A nanobody against a Nocardia WXG100 family type VII secretion target

The nanobody covers one face of a helix near the target's N-terminus, the extended segment leading into it, and a few helical side chains from later in the sequence. This surface, on a WXG100 family type VII secretion target from Nocardia, mixes aromatic and aliphatic groups with polar and charged ones. All structures and outcomes here are computed rather than measured, so every statement about binding is a prediction drawn from a modeled interface.

Target sequence: MARFSYDLPAMEQFISNLDQRISAVESHLTAVRTTASGLTDDYSGAAADAFTDAHDDWQTDSAQYLDKLKALRQQVETCRHNYADAREANRKMFGWSS

Starting nanobody: QVQLVETGGGLVQPGGSLKLSCAASGSISSFDYMGWYRQAPGKQRELVATMLRDGFTNSEDSVKGRFTISRDNAKNTVYLQMNSLKPEDTAVYYCNALDTGGSFTSYWGQGTQVTVSS

Backbone model:
């Protein structure tokens, strides 16, 4: 069993997975917007109103989630960068072999 | 402090299946990232499959369609279902988790051996 603080490779892999998730959410948002626009153009009345309301709610929730993913991604990258800089500064100062 | 323990490895013939388990000593729902890695003798450790907190999964191309990562939060366990196993899947498989609260702590299990041989 092992535990590591600021495991740089694990943080980098997590950032990569977040980037993939962000891209997936962005693609789904685009696809749904395209489909919803086509349906709204073809439909009218109470069914179209109900669909438009549900779509707007979903779009708002998805945009908020996308913002949370991007914020988390940036937080992890900032911490990774700062730790890597601190480790490099320590290596230069103390002659760290690894 | 969380401990991870892998089980379910063993010897299996090509084309066979195995299901690996990674039992955590604490809640797995708090991890932002969980994953499976493997290391064959003389090779670098490589990623196999990952899962984010929201359940989004990804896997290496060479195992895509054959391996599936899943979890059971009630049992604090993450799984790797491995189907259509090939000799090149022979490795020690490690469970990994990342908690981004505080100091970005990662946890690794001890590994479980998977051997695919006729």
């Amino acid at each position: 069993m092992a535990r590591f603080s600021y495991d740089l490779p694990a943080m980098e892999q997590f950032i990569s997975n977040l980037d993939q998730r962000i891209s997936a959410v962005e693609s789904h948002l685009t696809a749904v917007r395209t489909t919803a626009s086509g349906l709204t153009d073809d439909y009218s009345g109470a069914a179209a109103d109900a669909f438009t309301d549900a779509h707007d709610d979903w779009q708002t929730d998805s945009a908020q989630y996308l913002d949370k993913l991007k914020a988390l991604r940036q937080q992890v990258e900032t911490c990774r960068h700062n730790y890597a800089d601190a480790r490099e500064a320590n290596r230069k100062m103390f002659g760290w072999s690894s | 402090q969380v401990q991870l323990v892998e089980t379910g490895g063993g010897l299996v013939q090509p084309g066979g299946s195995l299901k690996l388990s990674c039992a955590a000593s604490g809640s797995i729902s708090s991890f932002d990232y969980m994953g499976w890695y493997r290391q064959a003798p003389g090779k670098q450790r490589e990623l196999v499959a990952t899962m984010l907190r929201d359940g989004f999964t990804n896997s290496e191309d060479s195992v895509k369609g054959r391996f599936t990562i899943s979890r059971d939060n009630a049992k604090n366990t993450v799984y790797l279902q491995m189907n259509s196993l090939k000799p090149e899947d022979t490795a020690v498989y490690y469970c990994n988790a990342l908690d981004t609260g505080g100091s970005f702590t990662s946890y690794w299990g001890q590994g479980t051996q998977v051997t695919v041989s006729s």

Numbering runs sequentially along each chain and follows no antibody scheme. In the starting design, CDR3 lies along target residues R3 to D7, making backbone hydrogen bonds there. All three CDRs reach the target's F14, and CDR2 continues along the helix to N17, Q20, R21 and A24. Each variant is built on the running best and compared with it, and mutated positions always belong to the binder.

Variant 1. S106->L replaces a CDR3 serine that hydrogen bonds to and rests against the target's D7, while its backbone pairs with F4. The variant is predicted to bind far worse, and the model cannot place it reliably. Leucine has no hydroxyl to offer the aspartate and probably crowds a spot where the chains run close together.

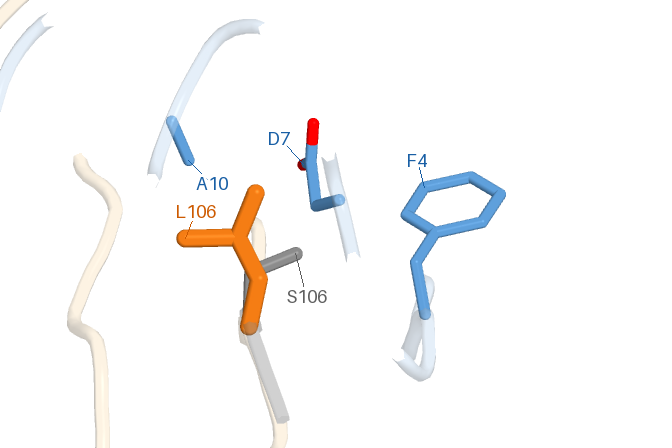
S106->L laid onto the earlier pose near target F4, D7 and A10, with the old side chain gray, the new one orange and target residues blue. Each close-up shows one of several predicted models, with close polar atoms joined by dashes; the text goes by what most predictions agree on, which may be fewer bonds.

Variant 2. L52->Q changes a CDR2 leucine nestled among the target's F14, N17 and R21. Predicted binding falls sharply, and no dependable pose emerges. Glutamine is of similar size, so the likely problem is a polar amide where leucine covers an aromatic ring and the aliphatic stem of an arginine.

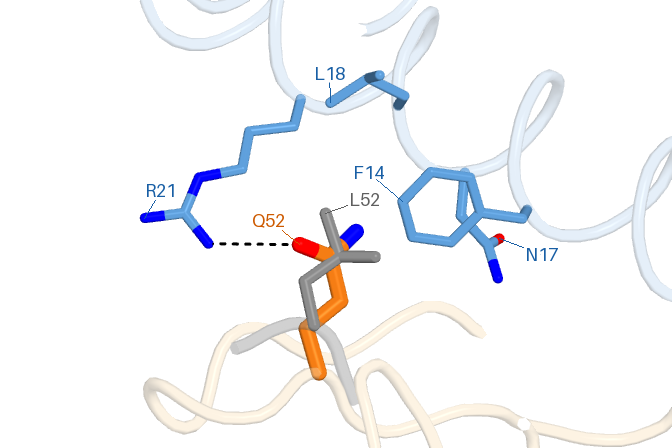
L52->Q with target residues F14, N17, L18 and R21.

Variant 3. Y33->T, N58->I, G101->T and S106->D come together. On the target, Y33 lies against Q13 and F14, N58 hydrogen bonds to Q20, and S106 engages F4 and D7, while G101 has no lasting contact. The combination is predicted to bind much worse, with no trustworthy placement. An aspartate facing the target's D7 is a plausible cause, but the mutations cannot be separated here.

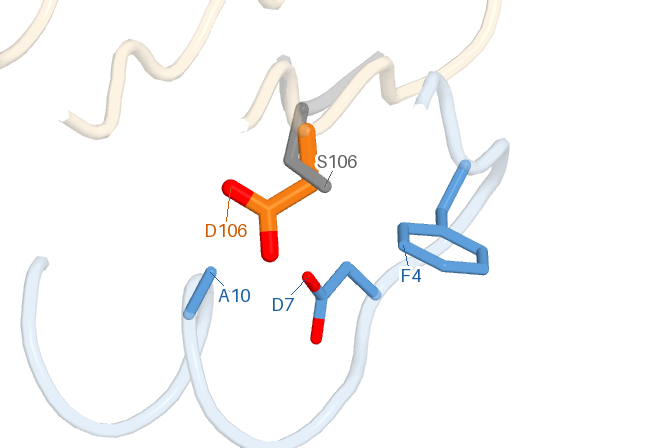
S106->D laid onto the earlier pose, with target F4, D7 and A10.

Variant 4. G102->I adds a branched side chain to a CDR3 glycine that only grazes the target's Y6. Predicted binding is about the same, and the starting design remains the running best. The isoleucine finds no steady partner, while framework L47 loses its contact with target Q13 and W108 its hydrogen bond to D7. Hydrophobic bulk seems to earn nothing when it has no surface to cover.

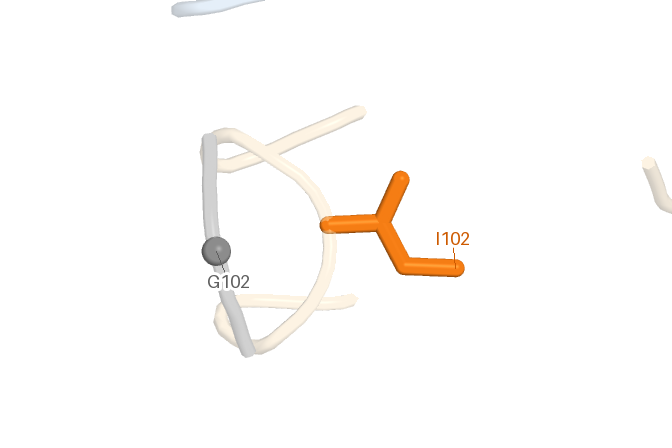
G102->I, with no target residue near enough to be drawn.

Variant 5. T105->P replaces a CDR3 threonine that leans on the target's R3. This variant is predicted to bind worse. Proline makes no stable target contact, and nearby S103 loses its backbone hydrogen bond with target Y6. Farther off, T50 no longer packs against N17, nor F56 against A24, although L52 gains target L18 and F104 gains Q75. Proline's constrained backbone may disturb the way CDR3 lines up with the target.

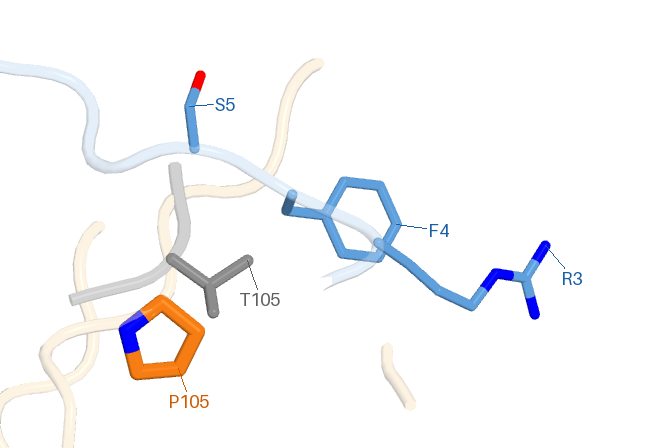
T105->P beside target R3, F4 and S5.

Variant 6. D32->S shortens and neutralizes a CDR1 aspartate that sits against the target's F14. The model predicts much worse binding and fails to settle on a pose. That modest contact does not explain so large a drop.

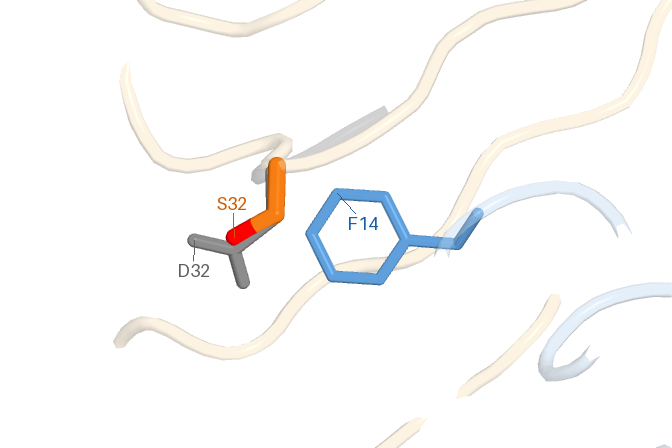
D32->S laid onto the earlier pose, next to target F14.

Variant 7. Y33->L, T50->N, N96->H and S103->R span the three CDRs. On the target, Y33 covers Q13 and F14, T50 touches and hydrogen bonds to N17, N96 brushes A10, and S103 lies against Y6 and pairs with its backbone. The variant is predicted to bind better and becomes the running best, carrying all four mutations forward. L33 keeps the F14 contact and N50 the hydrogen bond to N17, while H96 only skims D7 and A10, and R103 skims Y6. Binder L52 now reaches L18, the backbone hydrogen bond of F104 moves from Y6 to D7, and Q1 lets go of R3. The smaller leucine may let the binder settle differently around F14, but no single mutation can be credited.

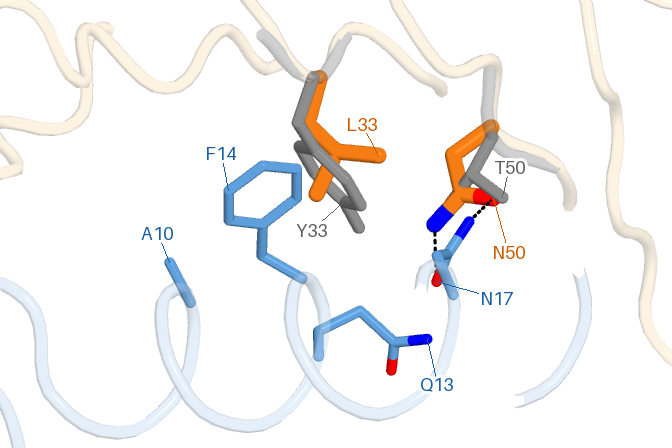
Y33->L and T50->N with target A10, Q13, F14 and N17.

Variant 8. D32->S is tried on the new running best, where the aspartate still lies against the target's F14. Predicted binding is essentially unchanged, and D32 stays. Serine keeps the F14 contact, and neighboring L33 picks up target Q13. The contrast with variant 6 shows that a mutation's predicted effect can depend on its background. Perhaps this design holds its pose more readily than the starting one.

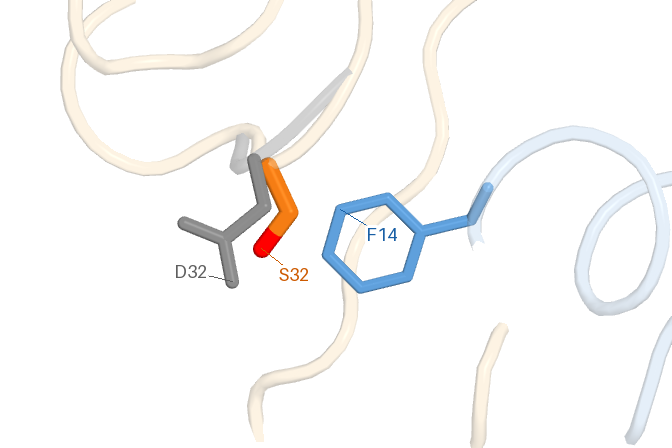
D32->S against target F14.

Variant 9. S106->D is made alone, replacing the serine that touches and hydrogen bonds to the target's D7. Far worse binding is predicted, without a credible pose. The likely reason is that a hydrogen bond donor gives way to a negative charge facing another carboxylate. Since leucine also fares badly here, the site appears to need a side chain that is both small and able to donate to D7.

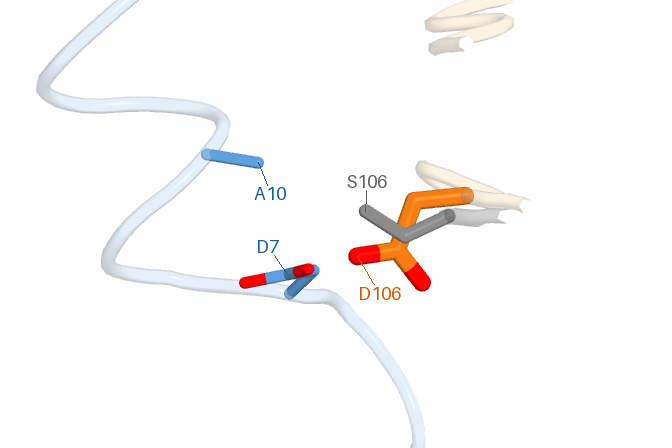
S106->D laid onto the earlier pose, beside target D7 and A10.

Variant 10. L98->F enlarges a CDR3 leucine that contacts the target's A10 and F14. The result is predicted to bind better, so F98 joins the running best. The ring retains A10 and F14 and also reaches M11. These residues form a nonpolar patch on adjacent helical turns, which a broad, flat side chain probably covers more completely than leucine. With no other mutation present, the gain belongs to this one.

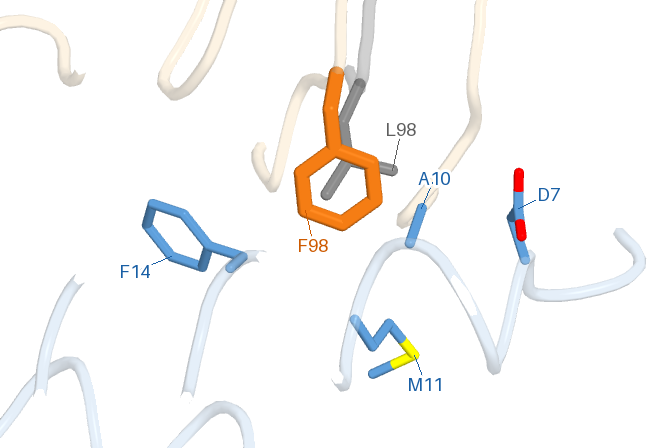
L98->F with target D7, A10, M11 and F14.

Variant 11. D54->P replaces a CDR2 aspartate that forms a salt bridge with the target's R21 and both touches and hydrogen bonds to Y65. Binding is predicted to be much worse, and the binder's position becomes uncertain. Proline can make neither polar interaction and may also reshape the loop, so the loss could come from the chemistry, the backbone or both.

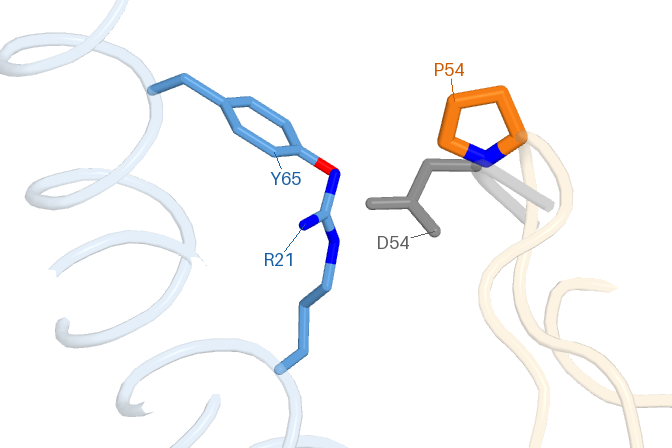
D54->P laid onto the earlier pose, with target R21 and Y65.

Variant 12. F98->Y adds a hydroxyl to the ring that covers the target's A10, M11 and F14. The variant is predicted to bind far worse. Tyrosine touches the same residues, and the only contact lost is between binder L33 and target N17, so the contacts hardly account for the size of the drop. One possibility is that the hydroxyl is buried without a good partner at a site that suits purely nonpolar side chains.

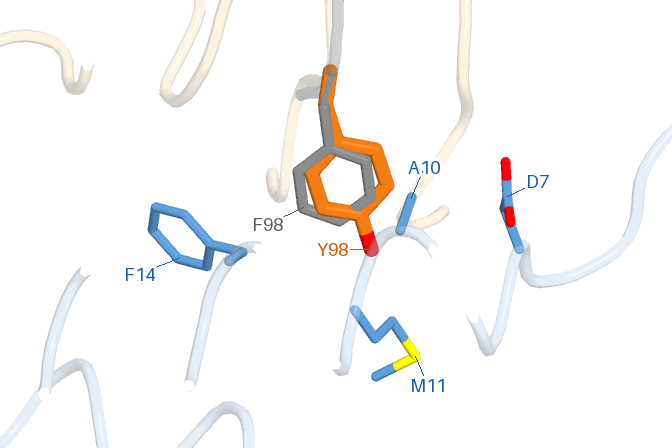
F98->Y with target D7, A10, M11 and F14.

Variant 13. N58->I alters a CDR2 asparagine that, in the running best, makes only glancing contact with the target's N17 and Q20. The prediction shows no real change in binding, and N58 is kept. Isoleucine rests against both residues, binder R103 and F104 gain backbone hydrogen bonds with Y6, and T105 touches R3, while L33 loses N17. Added contacts need not improve the prediction, and this polar edge seems to offer little reward for hydrophobic cover.

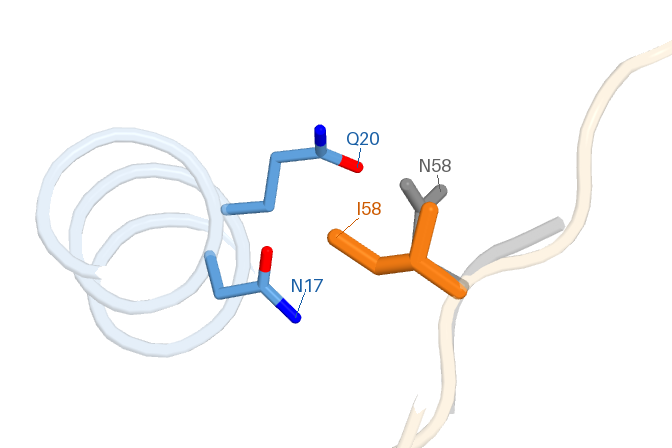
N58->I beside target N17 and Q20.

Variant 14. L33->P, D54->L, F98->V and T105->N are combined. On the target, L33 contacts F14 and N17, D54 engages R21 and Y65, and F98 spans A10, M11 and F14, while T105 has no steady partner. Predicted binding is far worse, and no convincing complex forms in the model. Losing the salt bridge, shrinking the ring and putting proline in CDR1 could each contribute, but their shares are unknown.

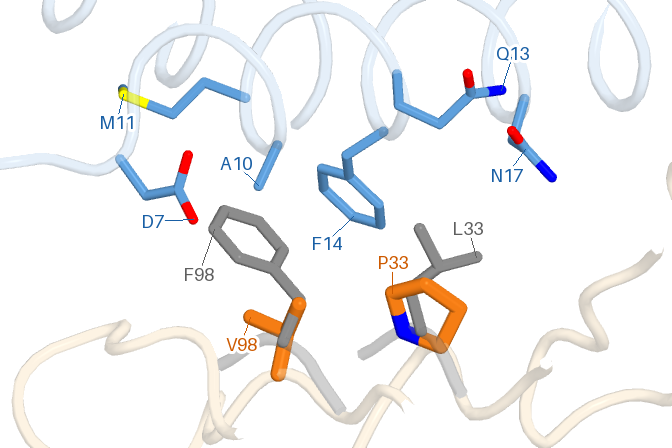
F98->V and L33->P laid onto the earlier pose, with target D7, A10, M11, Q13, F14 and N17.

Variant 15. L52->K, F56->Y and N58->Q in CDR2 accompany R103->N in CDR3. L52 sits among the target's F14, N17, L18 and R21, and F56 lies over Q20, R21 and A24. N58 brushes N17 and Q20, and R103 rests on F4. This set is predicted to bind much worse, with its pose unresolved. Lysine is a reasonable suspect because it brings positive charge into a largely nonpolar site beside R21. That fits variant 2, though nothing isolates it here.

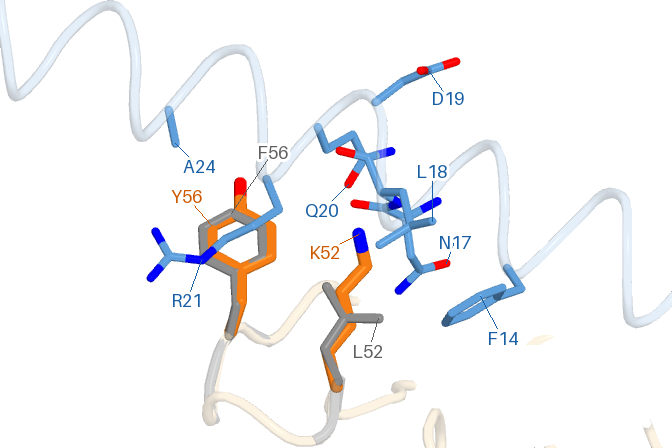
L52->K and F56->Y laid onto the earlier pose, with target F14, N17, L18, D19, Q20, R21 and A24.

Variant 16. N50->T and F98->L restore starting residues, alongside R103->I and S106->D. On the target, N50 hydrogen bonds to N17, F98 covers A10, M11 and F14, R103 touches F4, and S106 hydrogen bonds to D7. The model expects far worse binding and gives no reliable placement. S106->D causes such a loss alone in variant 9, and F98->L undoes the gain of variant 10, so little can be inferred about positions 50 and 103.

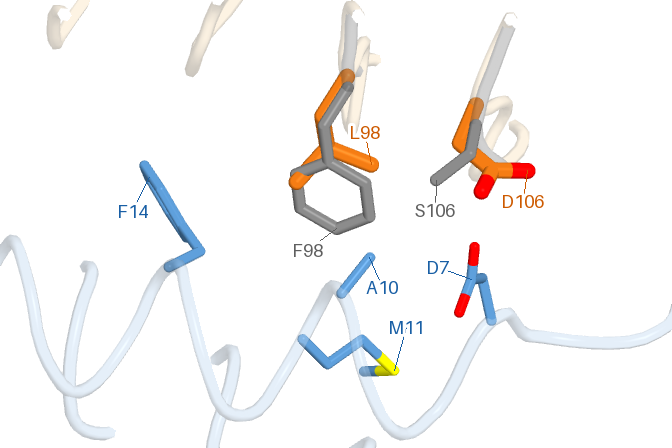
F98->L and S106->D laid onto the earlier pose, with target D7, A10, M11 and F14.

Variant 17. H96->L changes a histidine at the base of CDR3 that just reaches the target's A10. The variant is predicted to bind far worse. Leucine makes fuller contact with A10, so the contacts do not explain the result. A polar residue here may help support the loop or suit the nearby target D7.

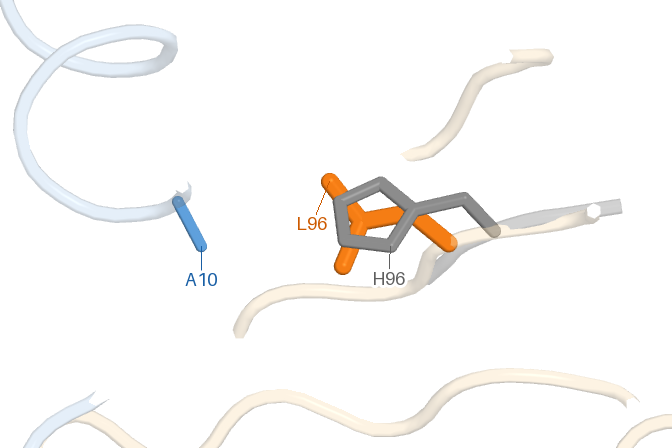
H96->L next to target A10.

The best design overall is variant 10, which carries Y33->L, T50->N, N96->H, L98->F and S103->R. It is predicted to bind far better than the starting design, and its modeled interface is of moderate confidence.

Final nanobody: QVQLVETGGGLVQPGGSLKLSCAASGSISSFDLMGWYRQAPGKQRELVANMLRDGFTNSEDSVKGRFTISRDNAKNTVYLQMNSLKPEDTAVYYCHAFDTGGRFTSYWGQGTQVTVSS

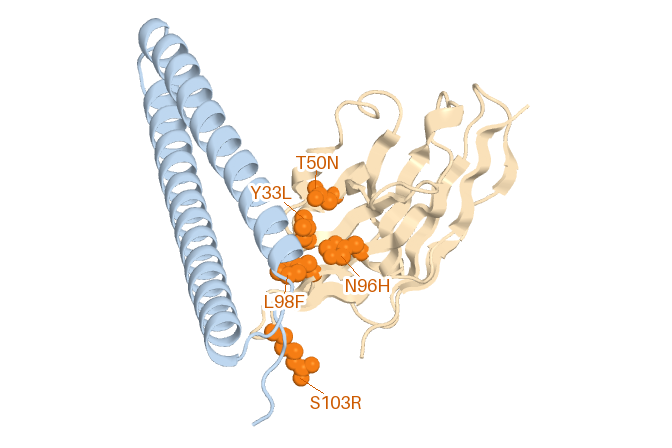
The whole final complex, with the target pale blue, the binder pale orange and side chains that differ from the start shown as orange spheres.

The predictions favor nonpolar cover around the target's F14. Phenylalanine at binder position 98 spans A10, M11 and F14, and leucine at 52 fills the space between F14, L18 and R21, with D32, L33 and T100 also bordering F14. On either side, F104 contacts target Y6, M11, V76 and C79, and F56 covers Q20, R21 and A24, although neither is tested alone.

Around this core, the predictions favor matched polar groups: a small hydroxyl at 106 for the target's D7, and aspartate at 54 for R21 and Y65. L33, N50, H96 and R103 are best kept together, since their benefit appears only as a set, with N50 hydrogen bonding to N17. Positions 58 and 102 accept isoleucine without predicted gain, and tolerance for serine at 32 depends on the background. The models argue against bulk or negative charge at 106, polar side chains at 52, tyrosine at 98, leucine at 96, and proline at 54 or 105.